The binder, a nanobody, covered a mostly helical surface of an archaeal 6-carboxytetrahydropterin synthase. Arginines, glutamates and an aspartate gave this surface both kinds of charge, while methionine, leucine and several small residues offered places for nonpolar contact.

Target sequence: MISRRIYWRGEVSAAHRLELPYPSKCTDLHGHNYLIEIWATGELDETGMIIDYAEIKRSVSRYDHAFLNDMLEQPTAEQMAGAINESLRVPNVTELTVRVWEDRDSYAEVRWVREGH

Starting nanobody: QVQLQESGGGLVQAGGSLRLSCAASGRTLRLWMMGWFRQAPGKEREFVATIGPKPSNTYYTDSVKGRFTISRDNAKNTVYLQMNSLKPDDTAVYYCAAEPPSPYPELREDEVRYWGQGTQVTVSS

Predicted complex (target, then binder):
């Protein structure tokens, strides 16, 4: 039994303002350089790839130079990781992990496993 | 297998109203941009309306502003297009579309990942 996994990483610069029901520094406009790490496990397609790195890059680059409040329900690292994960669930991928580092100390991570795996 | 299924099309007199529905199945699309395109006979498919993952984030093509309202119900995994004050020029096949989150206010046809089958709207004079 062979298991195959690919890894991709990249950075995007994005801004956000959290909309909280209480006063907080997080309600001010903030910019971050997000490090995005992606692990995809799956089967090879007819071109010999689990998922095309260009497709990963295209999905992640949507966030570069973006205002996250215009893109996400809540402009959090958690929702960013979730949205990227959902966008990359192509048929050959059976497990997908997306980790979004908000800074050098903090990340959010979403792991998805295809039903029956 | 994500599927988008439109309903609510039909024949209506000018000035009338219709409400289109687009039910998504196979998984929830609550983190996705959703919207509508339309294609009239002999014309290219054109953008109509977008709703983002935040339901208040909506955008409309100029010809429908003030007449059409897009909304979503994430519990039902469904998007709606309320079409009021219909004109014969609104006659088209209407397609539901889904795109991952984007900084652009309108759906971009070449970035749409899932298309519905289309529902016919005919507005008689």
């Amino acid at each position: 039994m062979i298991s195959r996994r690919i890894y991709w990483r990249g950075e995007v610069s994005a801004a956000h303002r959290l909309e909280l029901p209480y006063p907080s520094k997080c309600t001010d406009l903030h910019g971050h350089n997000y490090l995005i790490e992606i692990w995809a496990t799956g089967e090879l397609d007819e071109t010999g790839m689990i998922i095309d790195y260009a497709e990963i890059k295209r999905s992640v680059s949507r966030y570069d130079h973006a205002f996250l409040n215009d893109m996400l329900e809540q402009p959090t690292a958690e929702q960013m990781a979730g949205a990227i994960n959902e966008s990359l669930r192509v048929p050959n991928v059976t497990e997908l992990t997306v980790r979004v580092w908000e800074d050098r100390d903090s990340y959010a991570e979403v792991r998805w496993v295809r039903e029956g795996h | 297998q994500v599927q988008l299924q439109e309903s609510g099309g039909g024949l209506v007199q000018a000035g009338g109203s219709l409400r289109l529905s687009c039910a998504a199945s196979g998984r929830t699309l609550r983190l996705w941009m959703m919207g509508w395109f339309r294609q009239a006979p002999g014309k290219e498919r054109e953008f109509v309306a977008t709703i983002g993952p935040k339901p208040s984030n909506t955008y409309y093509t100029d010809s429908v502003k003030g007449r059409f309202t897009i909304s979503r119900d994430n519990a039902k995994n469904t998007v709606y297009l309320q079409m009021n004050s219909l004109k014969p020029d609104d006659t088209a096949v209407y397609y539901c579309a889904a795109e991952p989150p984007s900084p652009y206010p309108e759906l971009r046809e070449d970035e749409v990942r899932y298309w519905g089958q289309g529902t016919q709207v005919t507005v008689s004079s």

Both chains were numbered sequentially, without an antibody numbering scheme. Each mutant was made from the working design, the best nanobody up to that point. All structures and effects on binding came from computation rather than experiment.

## Mutant 1: R30M+R108I

Binder Arg30, in CDR1, formed a salt bridge with target Glu73, while Arg108, in CDR3, lay near the like charge of target Arg62. Replacing both was predicted to impair binding severely, and the starting design was kept. No reliable pose emerged. Losing the salt bridge may have outweighed any relief from repulsion.

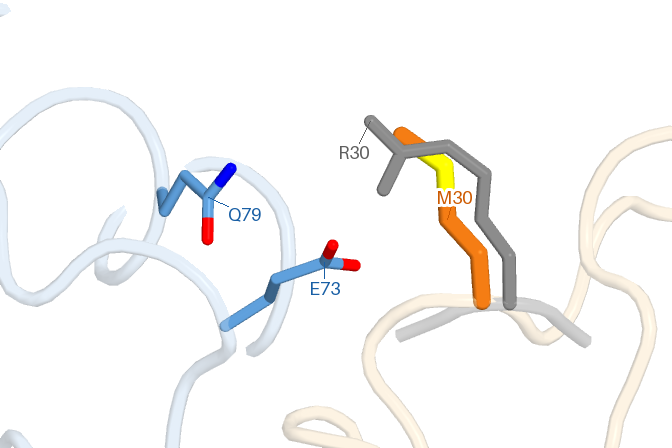
R30M beside target Glu73 and Gln79, with the old side chain in gray, the new one in orange and target residues in blue. Here and below, any dashes link polar atoms that lie close in one sampled model; the text follows the consensus of the predictions, so the two can differ.

## Mutant 2: L31Y+P53A

In CDR1, Leu31 rested on target Gly82, Ala83 and Glu86; in CDR2, Pro53 lay against target Met71, Leu72 and Glu73. The pair was predicted to improve binding and entered the working design.

Binder Tyr31 kept the leucine's partners and reached target Gln79, and the backbones of binder residues 30 and 31 hydrogen-bonded to target Glu86. The new alanine made little contact. Small glycine and alanine residues leave room for a ring to lie on a helix, which may explain the gain, although neither mutation was tested alone.

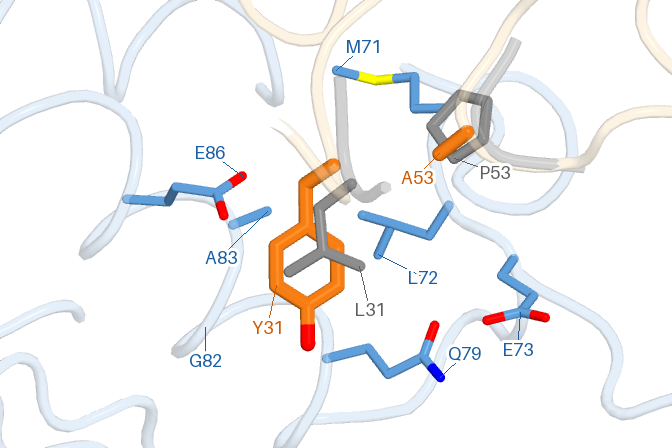
L31Y+P53A with target Met71, Leu72, Glu73, Gln79, Gly82, Ala83 and Glu86.

## Mutant 3: W32H+P101W

Binder Trp32 leaned on target Glu86 and Ser87. Pro101, in CDR3, touched target Met71 and hydrogen-bonded through its backbone to target Arg62. Binding was predicted to be greatly impaired, and the mutant could not be placed with confidence. A bulky tryptophan may have been unable to fit where the compact proline sat.

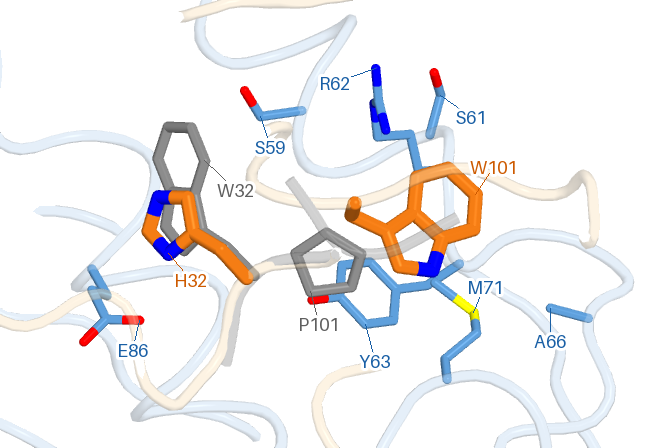
W32H+P101W laid onto the earlier design's pose, near target Arg62, Tyr63, Met71 and Glu86.

## Mutant 4: R27W+P100Y

Binder Arg27 hydrogen-bonded to the backbone of target Glu86, close to target Arg89. Binder Pro100 nestled against target Arg62 and Ser87, its backbone bonded to that arginine. The two aromatic replacements were predicted to impair binding heavily. With no dependable pose, the cause stayed uncertain, though crowding around target Arg62 was plausible.

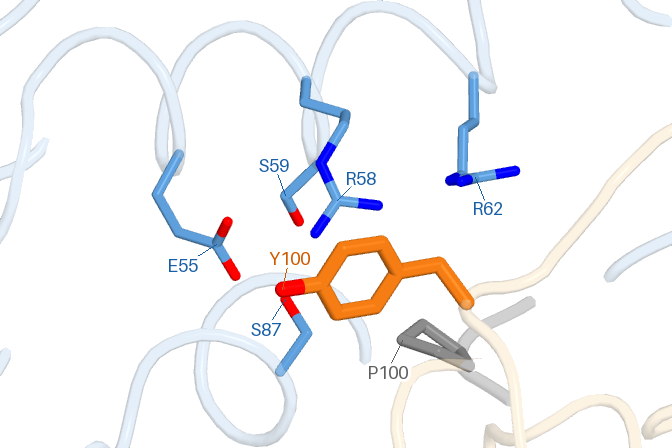
P100Y among target Arg58, Ser59, Arg62 and Ser87.

## Mutant 5: W32Y+N57L

Binder Trp32 contacted target Glu86 and Ser87, and Asn57, in CDR2, hydrogen-bonded to the backbone of target Asp70. This combination was predicted to improve binding greatly, and both mutations were carried forward.

Binder Tyr32 covered the same residues as the tryptophan, while binder Leu57 exchanged the hydrogen bond for packing against target Asp70. Binder Arg27 lost its bond to target Glu86. The smaller ring may have fitted the helix better, but the contacts did not explain so large a gain.

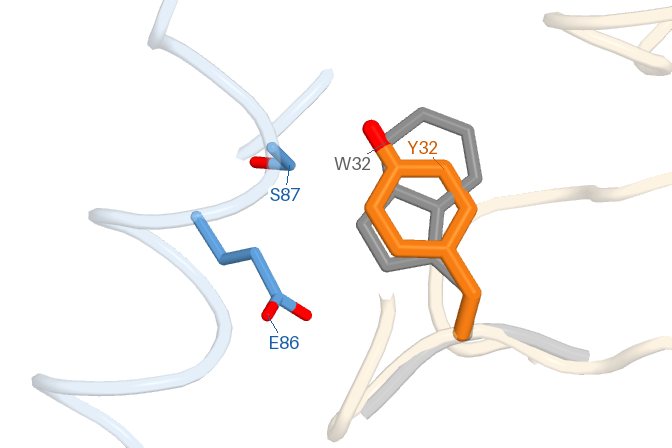
W32Y next to target Glu86 and Ser87.

## Mutant 6: Y32F+A53R

Binder Tyr32 sat on target Glu86 and Ser87, whereas binder Ala53 only grazed target Met71 and Glu73. The mutations were predicted to impair binding and were dropped.

The phenylalanine preserved the ring's contacts. The new arginine merely brushed target Glu73, and binder Arg30 lost its salt bridge to that glutamate. Either this loss or the missing hydroxyl could have been responsible; adding a positive charge near an acid had not produced an ion pair.

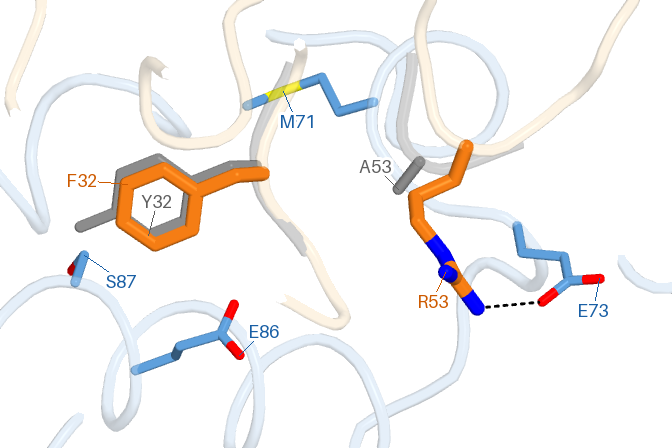
Y32F+A53R with target Met71, Glu73, Glu86 and Ser87.

## Mutant 7: L29H+A53R

Both binder residues made only marginal contact, Leu29 with target Glu86 and Ala53 with target Met71 and Glu73. Their replacement was predicted to impair binding sharply, and no trustworthy pose was found. A second setback with A53R suggested that a long, charged side chain suited that position poorly, although another mutation accompanied it each time.

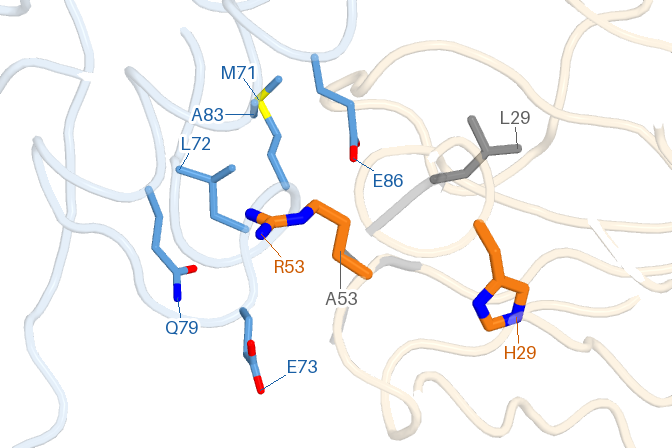
L29H+A53R superimposed on the earlier design's pose, with target Met71, Glu73 and Glu86.

## Mutant 8: Y32L+P103R

Binder Tyr32 lay over target Glu86 and Ser87, and Pro103, in CDR3, over target Met71. A large impairment of binding was predicted.

The leucine made no lasting contact, and the arginine bonded to the backbone of target Asp64 instead of covering the methionine. CDR1 also changed its hold on target Glu86: binder Arg27 and Thr28 engaged it, while the backbone bonds from binder residues 30 and 31 vanished. The new contacts apparently could not repay these losses.

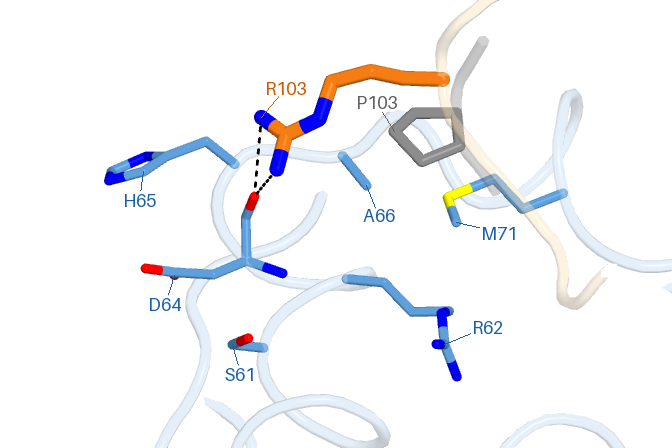
P103R near target Arg62, Asp64, Ala66 and Met71.

## Mutant 9: R27W+P101W

Binder Arg27 now lay against target Arg89 despite their like charges, and binder Pro101 still held target Arg62 and Met71. Tryptophans at both positions were predicted to impair binding severely. The complex could not be modelled confidently, as had happened before with each mutation in another pairing. Excess bulk at either site was a possible cause.

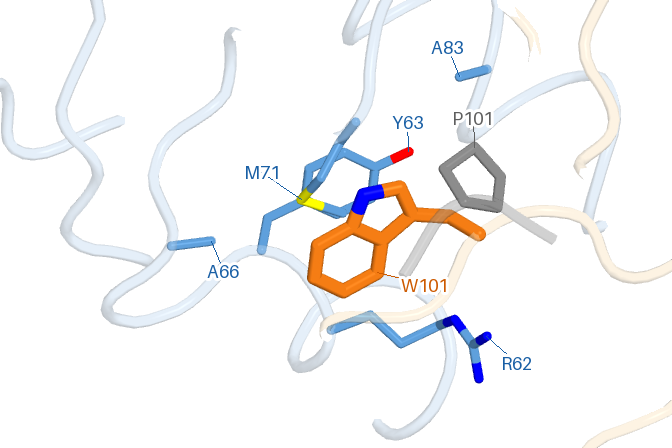
P101W laid onto the earlier design's pose, among target Arg62, Tyr63, Ala66, Met71 and Ala83.

## Mutant 10: L29F+R113I

Binder Leu29 skimmed target Glu86, and Arg113, in CDR3, hydrogen-bonded to the backbone of target Ser87. The change was predicted to impair binding greatly.

Neither new side chain found a steady partner. Binder Arg27 made new polar contacts with target Glu86 and Arg89, but the backbone of binder Arg30 released the glutamate. Hydrophobic surface had probably been added where the target could not bury it.

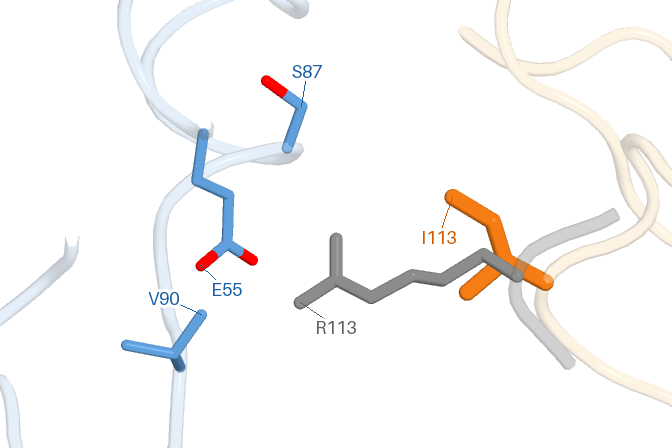
R113I with target Glu55, Ser87 and Val90.

## Mutant 11: Y31L+Y32W

These mutations restored the starting residues where the binder's two tyrosines spanned the target helix from Gln79 to Ser87. The reversal was predicted to impair binding strongly.

Binder Leu31 fell short of target Gln79, the tryptophan made only glancing contact, and the CDR1 backbone lost its bonds to target Glu86. This supported the value of the tyrosines as a pair, perhaps because they seated the loop where its backbone could reach the glutamate.

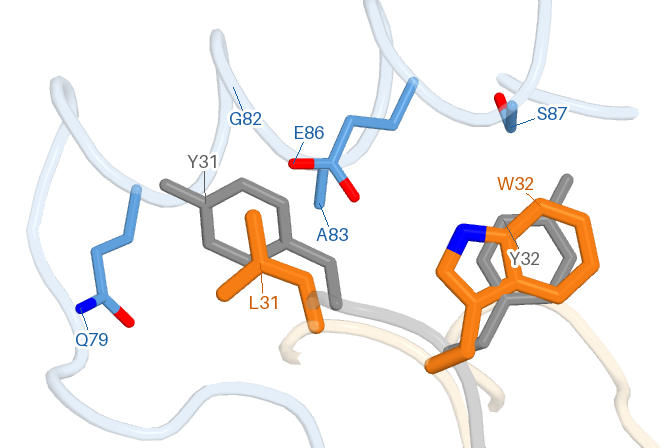
Y31L+Y32W along target Gln79, Gly82, Ala83, Glu86 and Ser87.

## Mutant 12: Y31L+R108E

Binder Tyr31 covered target Gln79, Gly82, Ala83 and Glu86, and binder Arg108 remained near target Arg62. The prediction was a severe impairment of binding, with no credible pose. Reversing the charge might in principle have attracted the target arginine, but any benefit could have been hidden by the loss of the tyrosine.

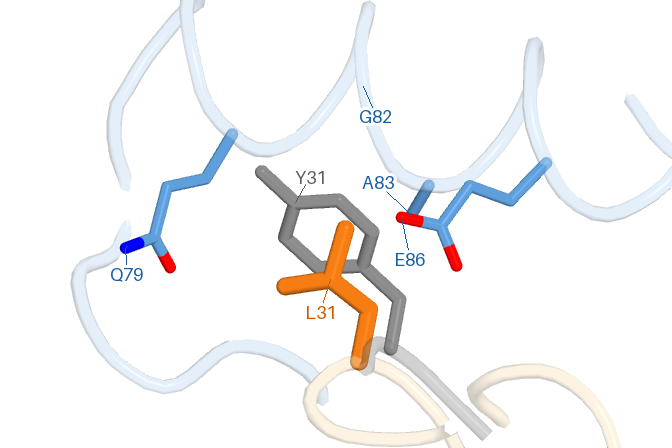
Y31L beside target Gln79, Gly82, Ala83 and Glu86.

## Mutant 13: R30G+S102P

Binder Arg30 paired with target Glu73 and bonded through its backbone to target Glu86. Ser102, in CDR3, lightly touched target Arg62, Asp70 and Met71. Together the mutations were predicted to impair binding heavily, and the pose was left uncertain. Besides removing a salt bridge, they may have disturbed both loops, since glycine loosens a backbone and proline restricts it.

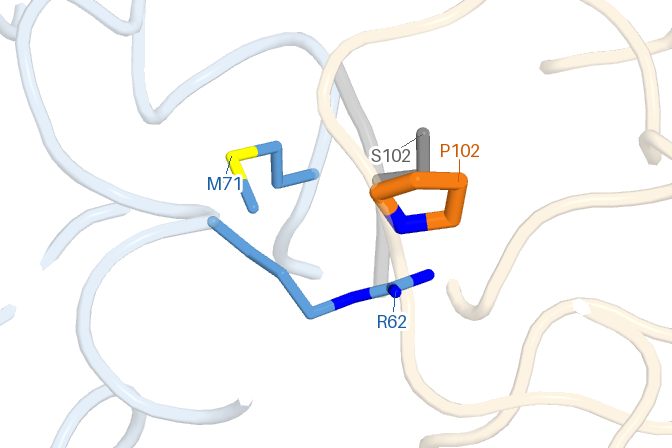
S102P overlaid on the earlier design's pose, with target Arg62 and Met71.

## Mutant 14: R27V+L57W

Binder Arg27 rested against target Arg89, and binder Leu57 against target Asp70. Predicted binding was greatly impaired.

The tryptophan stayed on the aspartate, and the valine removed the like-charge pairing but scarcely reached target Glu86. Despite a few new contacts elsewhere, binder Tyr31 left target Gln79, and binder residues 30 and 31 lost their backbone bonds to target Glu86. A less favorable seating of CDR1 was the likely cost.

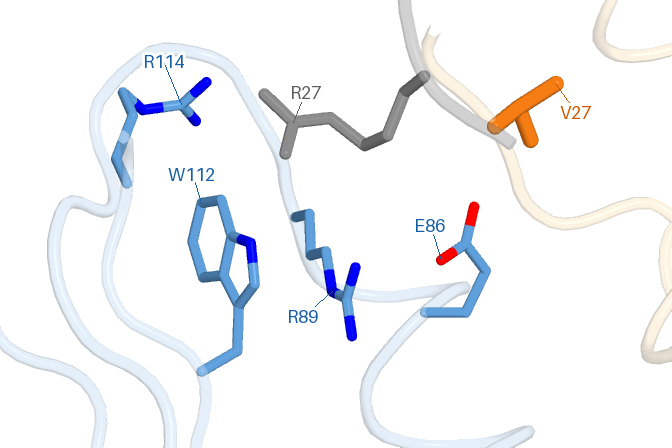
R27V near target Glu86, Arg89, Trp112 and Arg114.

## Mutant 15: G52R+R113H

Gly52, in CDR2, had no stable contact with the target, while binder Arg113 bonded to the backbone of target Ser87. The pair was predicted to improve binding, and this mutant became the working design.

Binder Arg52 lay along target Asp70 and hydrogen-bonded to its backbone, and binder His113 settled against target Ser87. Binder Pro100 and Pro101 regained packing with target Arg62 and Ala83, respectively. Filling an unused position and seating CDR3 more closely may both have helped.

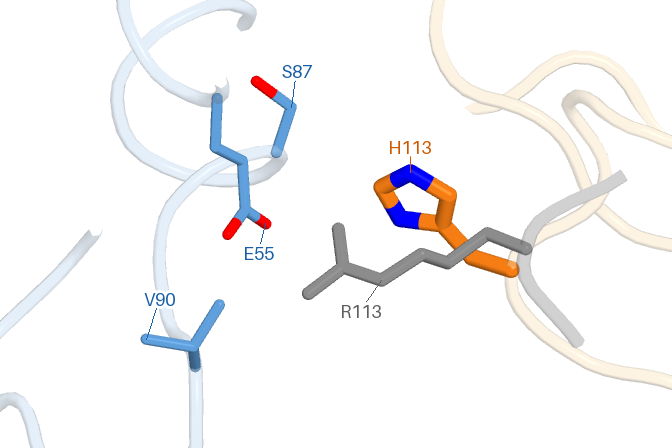
R113H with target Glu55, Ser87 and Val90.

## Mutant 16: R52H+P103Y

Binder Arg52 held target Asp70, and binder Pro103 touched target Arg62 and Met71. Exchanging them was predicted to impair binding sharply.

The histidine hardly reached the aspartate, and the tyrosine contacted target Ala66 and Met71 but left Arg62. The loss probably reflected the histidine's shorter reach, the removal of a loop-shaping proline, or both.

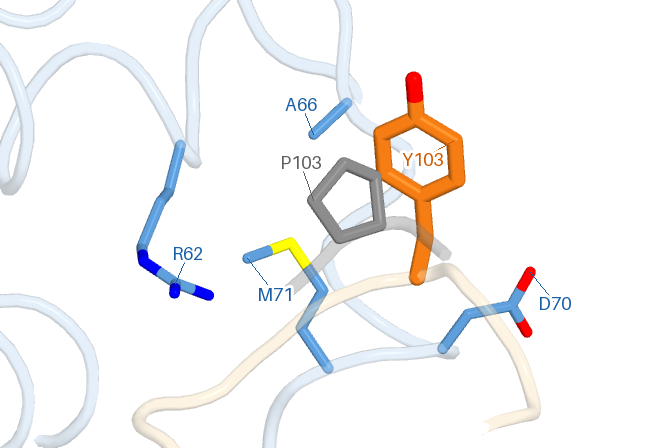
P103Y among target Arg62, Ala66, Asp70 and Met71.

## Mutant 17: L29R+P100E

Binder Leu29 made slight contact with target Glu86, and binder Pro100 fitted against target Arg62 and Ser87. The charged replacements were predicted to impair binding.

The glutamate kept the proline's contacts, adding a salt bridge to target Arg62 and hydrogen bonds to target Ser59 and Ser87. Binder Arg29 pressed on target Glu86 but approached target Arg89, and binder Pro101 lost target Ala83. Repulsion, or the cost of stripping water from the new charges, may have outweighed the added bonds.

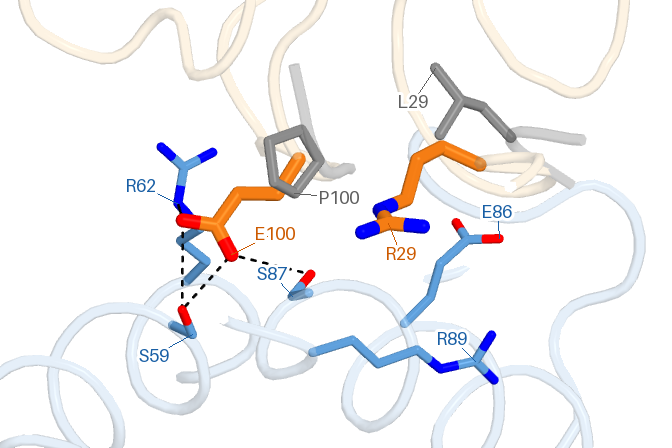
L29R+P100E with target Ser59, Arg62, Glu86, Ser87 and Arg89.

## Mutant 18: L57I+E99Y

Binder Leu57 lay on target Asp70, and Glu99, in CDR3, formed a salt bridge with target Arg62. These mutations were predicted to impair binding severely and were not kept.

The isoleucine only brushed target Asn69 and Asp70, and the tyrosine found no steady partner. Binder Pro100 and Pro101 also lost their backbone bonds to target Arg62, suggesting that the glutamate had held the arginine in position for them.

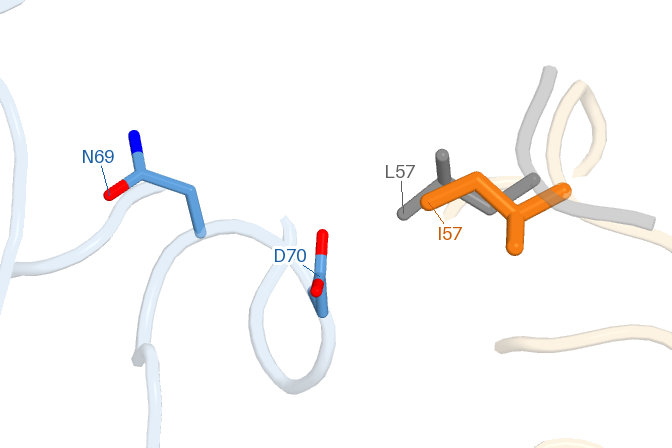
L57I next to target Asn69 and Asp70.

## The resulting design

Mutant 15 was the best overall. It carried L31Y+W32Y+G52R+P53A+N57L+R113H, a set predicted to improve binding greatly over the start, and its interface was modelled with confidence.

Final sequence: QVQLQESGGGLVQAGGSLRLSCAASGRTLRYYMMGWFRQAPGKEREFVATIRAKPSLTYYTDSVKGRFTISRDNAKNTVYLQMNSLKPDDTAVYYCAAEPPSPYPELREDEVHYWGQGTQVTVSS

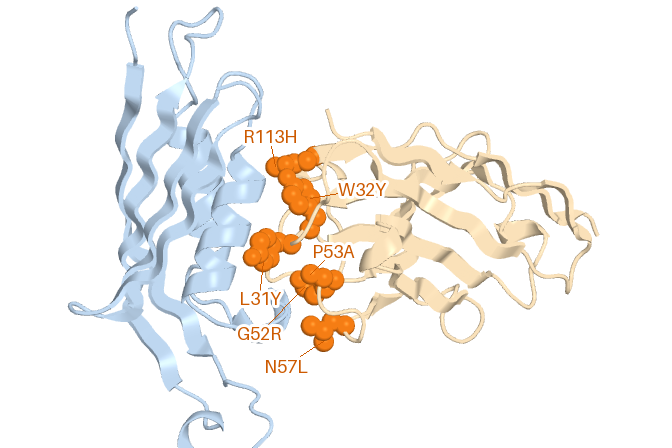
The whole final complex, with the target in pale blue, the binder in pale orange and side chains that differ from the start as orange spheres.

Because mutations came in pairs, preferences at single positions remained inferences. In CDR1, the predictions favored tyrosines at 31 and 32, spread over the target helix from Gln79 to Ser87, with the backbones of binder Arg30 and Tyr31 bonded to target Glu86. In CDR2, they favored a long arginine at 52 and a leucine at 57 against target Asp70, with a small residue at 53. Binder Lys54, never varied, paired with target Glu19.

In CDR3, the favored arrangement surrounded target Arg62 with acidic side chains at binder positions 99 and 111, the latter also never varied. Compact prolines at 100, 101 and 103 together supplied backbone hydrogen bonds and packing across target Arg62, Met71, Ala83 and Ser87, and a histidine at binder position 113 added contact with the serine.

The predictions disfavored mutants that put bulky residues in place of those prolines, removed the acid at binder position 99, placed arginine at 29 or 53, or pulled the backbone of binder residues 30 and 31 away from target Glu86. New contacts tended to be favored only when the binder's hold on target Arg62 and Glu86 survived.